The target was an ABC transporter domain-containing protein from Fusobacteriia, and the sequence used may represent a single domain.

Target sequence: MLKFKNITTNEKKPYLNNLNLNISNGGFVLLNYKSKLEKNKMIDLICQLDTPKSGGIIIGGKNLSKFDCCSKIIHKRIGICFEDFKLIQTKDVLANIIFPLEIHTKLSLQKLIEIGEKQLKMFGLLDKKNNSLTTLNLEEKQRLNIARSMVLNPELIILDNPEIHLKAEKIEGLMKYLQDLNNKGKTIVIFTNNKKIENMIDCDKYILEKGAISNV

Starting 63-residue minibinder: MNKKKIKEVAEKLAELYGLEENAEWIKKFFVEDPNVFYVITSGGPADPEKLAEIVKEFKKAKQ

The site combined a hydrophobic helical patch (target F99, P100 and I103, beside H104) with loops bearing L49, F67 and K86–T90. All structures and outcomes below are unverified computational predictions, not measurements. Mutations always refer to the binder.

## Candidate 1

Binding strength for the N35S, P48I, K50Q variant was predicted to be lower than for the starting design. Binder N35 had rested against target K86–I88 and hydrogen-bonded to the L87 backbone, which a shorter serine might not reach. The other two positions had made little contact. The variant could not be placed reliably, leaving the cause open.

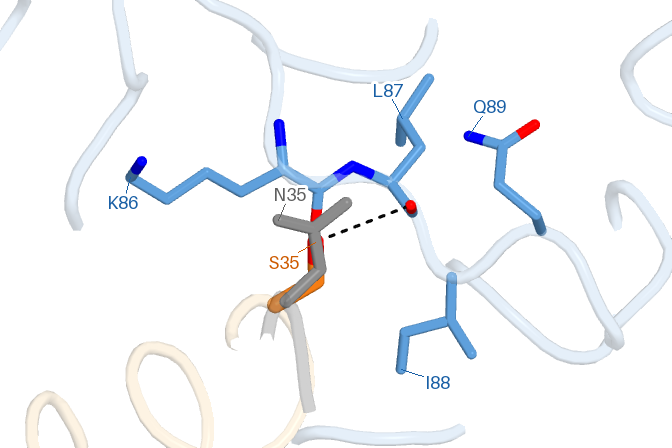
N35S near target K86–Q89, with the old side chain gray, the new one orange and target residues blue. Here and below, any dashes link polar atoms that lie close in one sampled model; the text goes by what most predictions agree on, which may be fewer bonds.

## Candidate 2

Following K5Y, V39Y and L51Y, the complex showed impaired predicted binding. Its arrangement was uncertain, but tyrosine could not keep binder K5's salt bridge to target D50 and may have been too bulky where V39 met target F99 and P100.

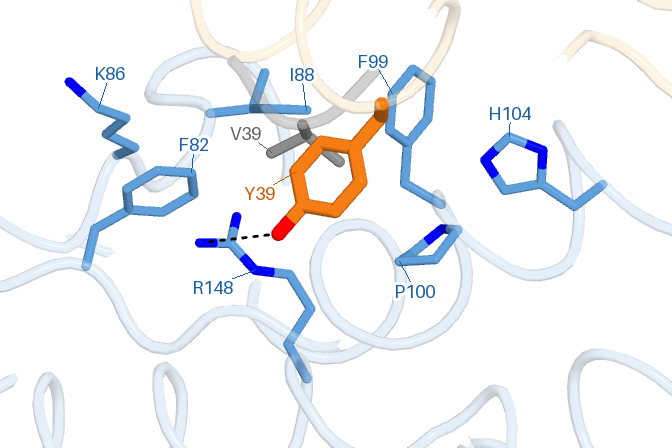
V39Y near target I88, F99 and P100.

## Candidate 3

The sequence containing S42G and D47S was predicted to bind much more loosely, with no dependable placement. Glycine removed the side chain touching target I80 and may have loosened helix 3, while serine gave up the charge that paired with target K106.

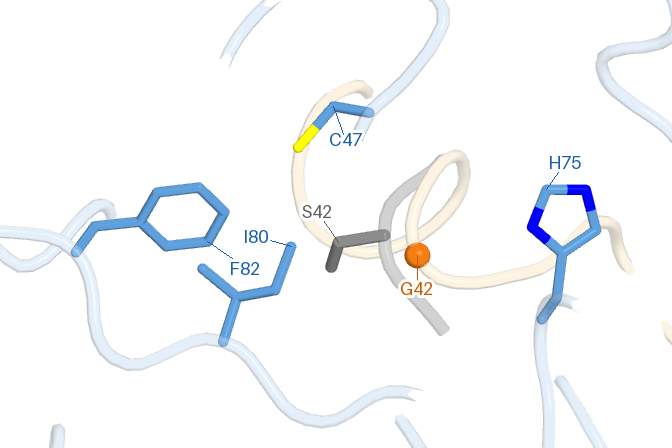
S42G near target I80 and F82.

## Candidate 4

Predicted binding for V39L was about level with the working design, and the mutation was not kept. Leucine met target I88, F99 and R148, whereas valine had met F99 and P100. New hydrogen bonds formed, but binder D47 lost its salt bridge, suggesting an even trade.

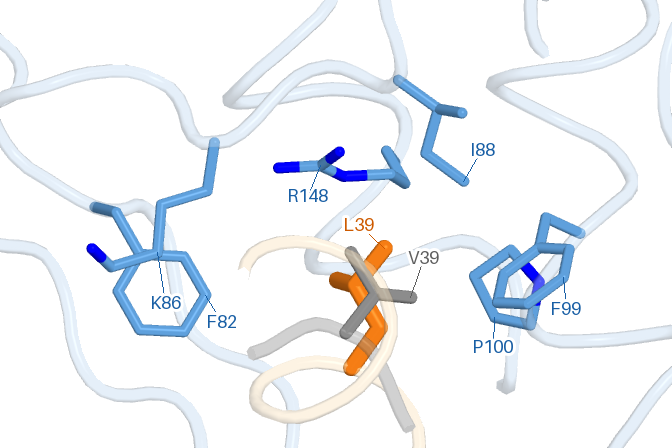
V39L near target I88, F99 and R148.

## Candidate 5

Following K12M, L16F and G43R, modelled binding was impaired and the binder's position was unresolved. Binder K12 and L16 had contacted target F67 and C69. G43 had lain near target R77, H104 and L152, where arginine may have introduced crowding or repulsion.

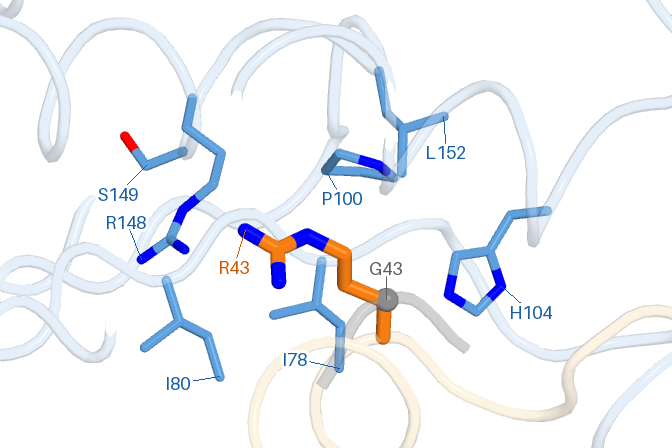
G43R near target H104, R148 and L152.

## Candidate 6

The sequence containing Y38Q, K50S and L51Y was expected to bind more loosely. Only binder Y38 had made substantial contacts, with target L49, F82 and K86. Losing its aromatic ring was a plausible cause, although no reliable structure emerged to support this.

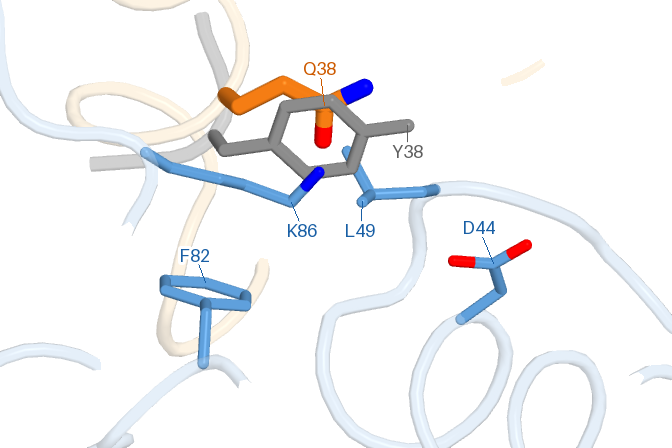
Y38Q near target L49, F82 and K86.

## Candidate 7

Computed binding for L13W was about the same as for the working design, which remained the starting sequence. Tryptophan touched target F67 just as leucine had, and its larger ring found no additional partner.

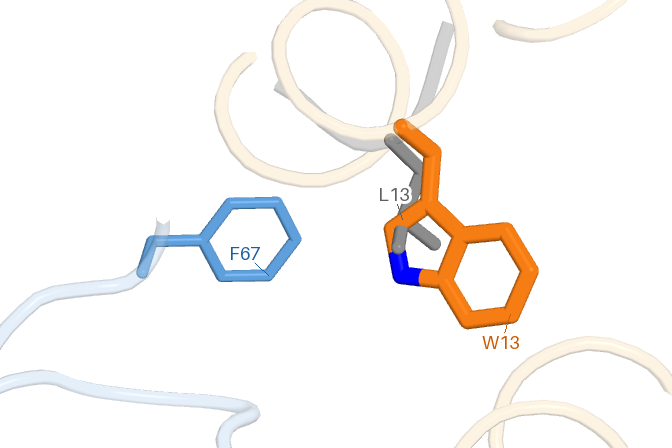
L13W beside target F67.

## Candidate 8

Following P45T, the complex showed improved predicted binding. In this binder loop, proline had rested against target K72 and H75, with a backbone hydrogen bond to H104. Threonine instead hydrogen-bonded to the target K72 backbone. Binder Y38 and T41 also gained hydrogen bonds, to target D44 and the C47 backbone, so a less constrained loop may have let helix 3 settle. This became the working design.

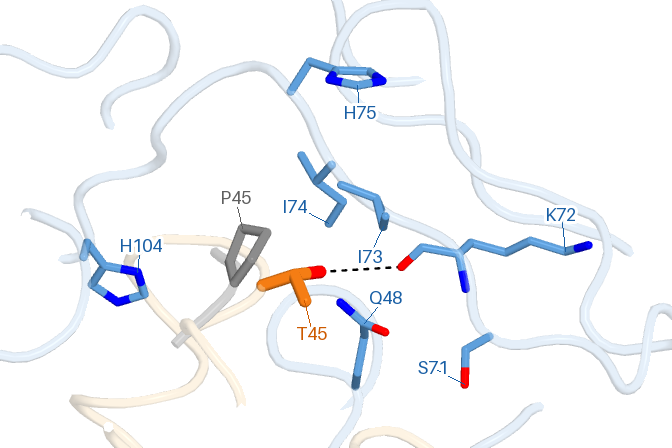
P45T near target K72, H75 and H104.

## Candidate 9

The sequence containing T45I and V55Y was predicted to bind more loosely. Isoleucine touched target I74 and regained the backbone bond to H104, but the hydrogen bonds gained in candidate 8 disappeared, possibly explaining the decline. Binder Y55 found no stable partner in this arrangement. Neither mutation was kept.

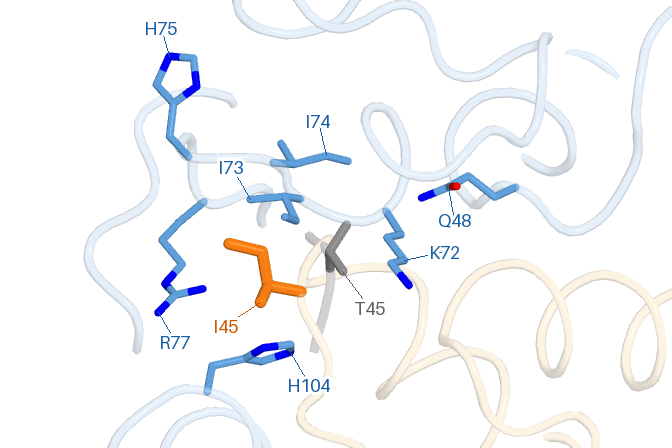
T45I near target K72, I74 and H104.

## Candidate 10

Predicted binding for L13V, V36L and A46R was far below that of the working design, with no settled placement. Binder L13 had contacted target L49, V36 had met I88 and F99, and A46 had grazed I103 and H104. The substitutions may have disturbed this fit, but their effects could not be separated.

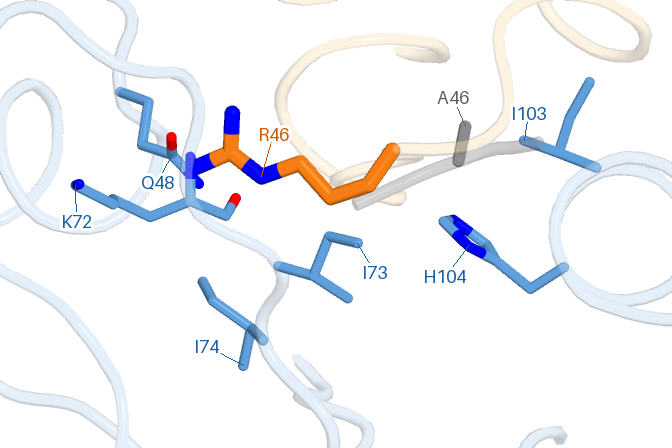
A46R, overlaid on the earlier pose, near target I103 and H104.

## Candidate 11

Following N22H, F29E and V55Y, the complex showed greatly improved predicted binding. None of these positions had made consistent contact before, but the binder now shifted on the target. Binder E29 formed a salt bridge with target K91 and touched F99, Y55 reached target L49, and H22 remained uninvolved.

The shift also brought binder W25 against target F99, E102 and I103, while helix 1 gave up its contacts with target L49 and D50. Covering the hydrophobic patch with a large ring, beside a complementary charge pair, probably outweighed those losses. No single mutation could be credited, and all three were carried forward.

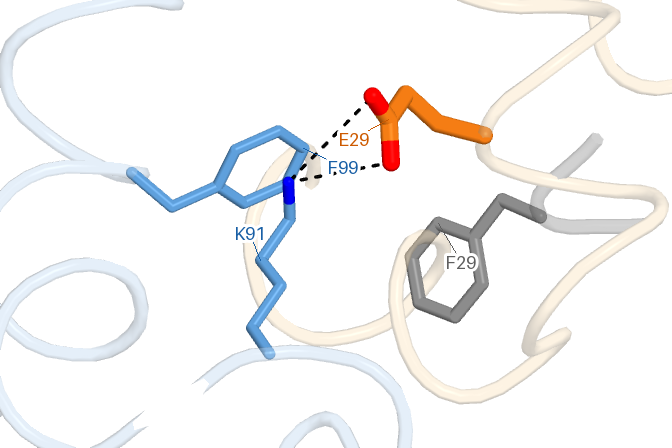
F29E near target K91 and F99, with the old binder overlaid on the new pose.

## Candidate 12

The sequence containing W25K was predicted to bind far more loosely. Tryptophan had covered target F99, E102 and I103, whereas lysine held no lasting contact. This isolated mutation suggested that a flexible, charged chain could not replace the broad aromatic surface.

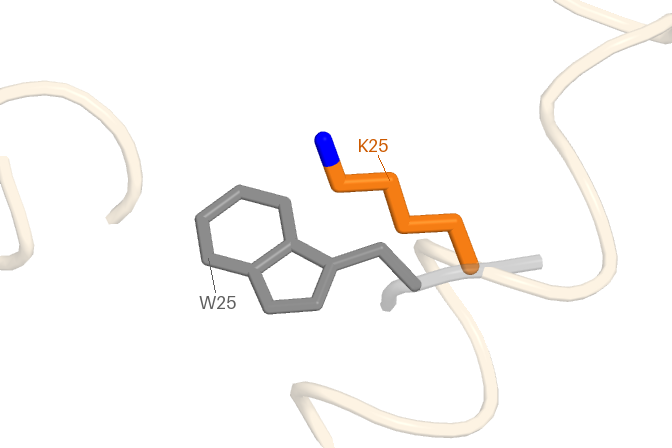
W25K, with the old binder overlaid on the new pose and no target residue close enough to draw.

## Candidate 13

Modelled binding for D33N, A46G and L51D was much weaker than for the working design. Binder N33 exchanged a hydrogen bond to the target Q89 backbone for bonds to T90, and position 46 remained marginal. D51 lost leucine's hydrophobic contact with target L49. Binder E29 also lost its contacts with target K91 and F99, which may have mattered more than the new bonds.

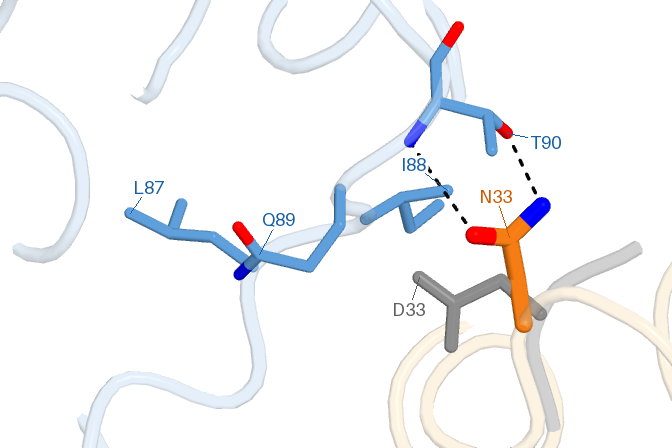
D33N near target I88, Q89 and T90.

## Candidate 14

Following Y17V and N35Y, predicted binding was severely impaired and the complex was poorly defined. Binder Y17 had only brushed target H104. N35 had hydrogen-bonded to the target L87 backbone, a role that tyrosine's shape probably suited poorly, although neither mutation was tested alone.

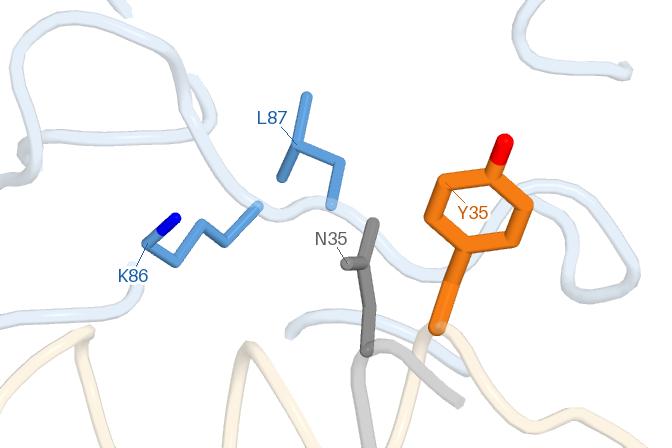
N35Y, overlaid on the earlier pose, near target K86 and L87.

## Candidate 15

The sequence containing L19W and I40N was expected to bind far more loosely and could not be positioned with confidence. Binder I40 had lain against target I103, where a polar amide would be a poor match. Tryptophan may also have crowded position 19, which had skimmed the same target residue.

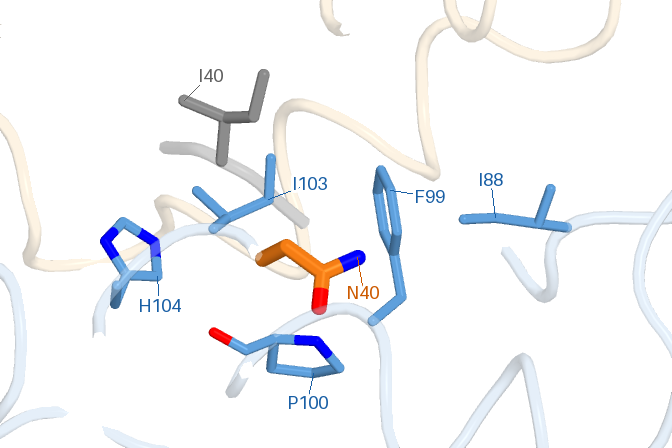
I40N, overlaid on the earlier pose, near target F99, I103 and H104.

## Candidate 16

Computed binding for W25N and V39M was much weaker than for the working design, and the placement was unreliable. Losing binder W25 could have sufficed, given candidate 12. Whether methionine could replace valine against target I88, F99 and P100 therefore remained unknown.

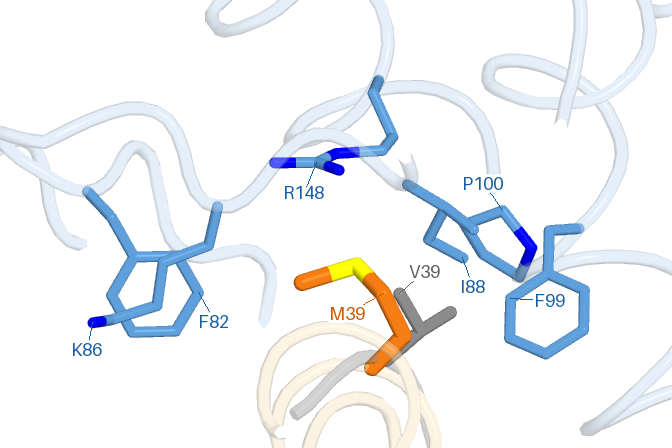
V39M near target I88, F99 and P100.

## Candidate 17

Following E21Q and T45I, the complex showed improved predicted binding, and both mutations were kept. Binder position 21 made no persistent contact before or after. T45 had engaged only target Q48, whereas isoleucine also reached hydrophobic I59 and I74 and formed a backbone-to-backbone hydrogen bond with I74. Binder V39 and G43 gained backbone bonds to target H104. The contrast with candidate 9 suggested that isoleucine's value depended on the shifted pose, although a contribution from E21Q could not be excluded.

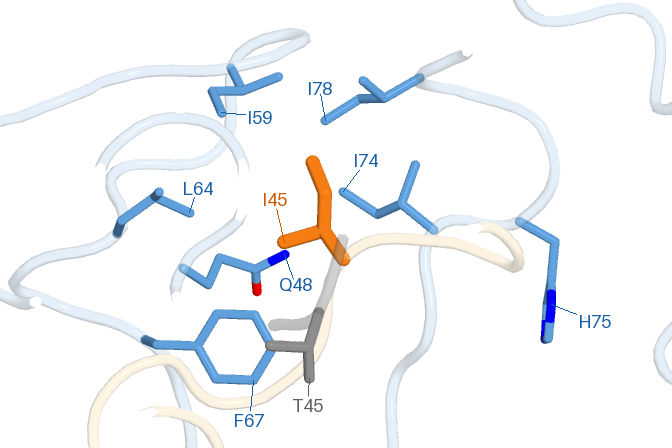
T45I near target Q48, I59 and I74.

## Candidate 18

The sequence containing W25K and G44F was predicted to bind more loosely. Binder F44 contacted target I74, H104 and L152, where glycine had offered little. K25 formed a salt bridge with target E102, but sat near the like-charged K91 and left F99 and I103 without the tryptophan ring. Binder I40 also lost contact with target I103. The new contacts apparently did not compensate, and the effect of G44F alone remained unknown.

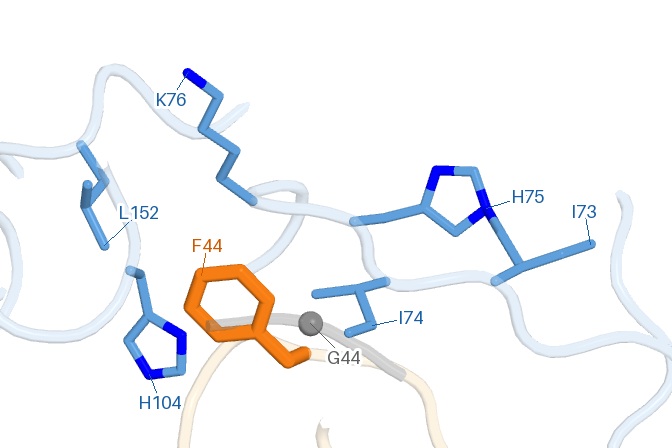
G44F near target I74, H104 and L152.

## Overall outcome

Candidate 17 was the best design, carrying E21Q, N22H, F29E, P45I and V55Y relative to the start. Its interface was modelled with confidence, and its predicted binding was far stronger than that of the starting design.

Final sequence: MNKKKIKEVAEKLAELYGLEQHAEWIKKEFVEDPNVFYVITSGGIADPEKLAEIYKEFKKAKQ

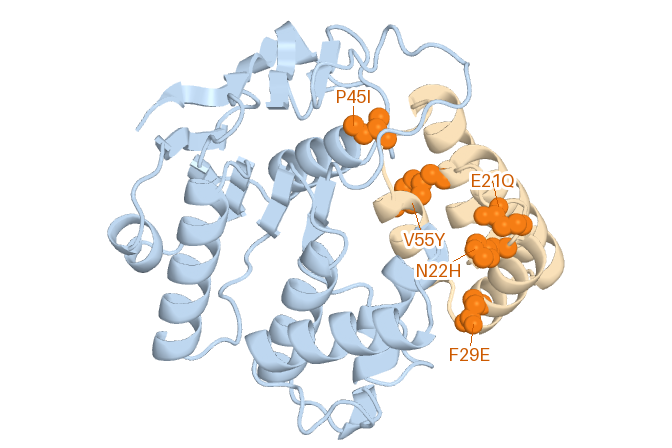
The final complex, with the target pale blue, the binder pale orange and side chains differing from the start as orange spheres.

## What the predictions favored

The predictions favored hydrophobic coverage of target I88, F99, P100 and I103, provided by tryptophan at binder position 25 and aliphatic side chains at 26, 36, 39 and 40. Support for W25 was the most direct, and most other preferences were inferred from contacts or combined mutations. Around this core, the favored design placed an acid at 29 opposite target K91, short polar residues at 33 and 35 against the target Q89 and L87 backbones, and tyrosine at 38 beside target F82 and K86. The binder backbone at 39, 40 and 43 hydrogen-bonded to target H104. In the shifted pose, isoleucine at 45 suited target I59 and I74, and aromatic residues at 37 and 55 covered target L49.

The predictions argued most clearly against replacing W25 with lysine. More tentatively, they disfavored polar replacements at binder positions 38, 40 and 51, loss of N35, and very bulky side chains at 39, 43 and 46.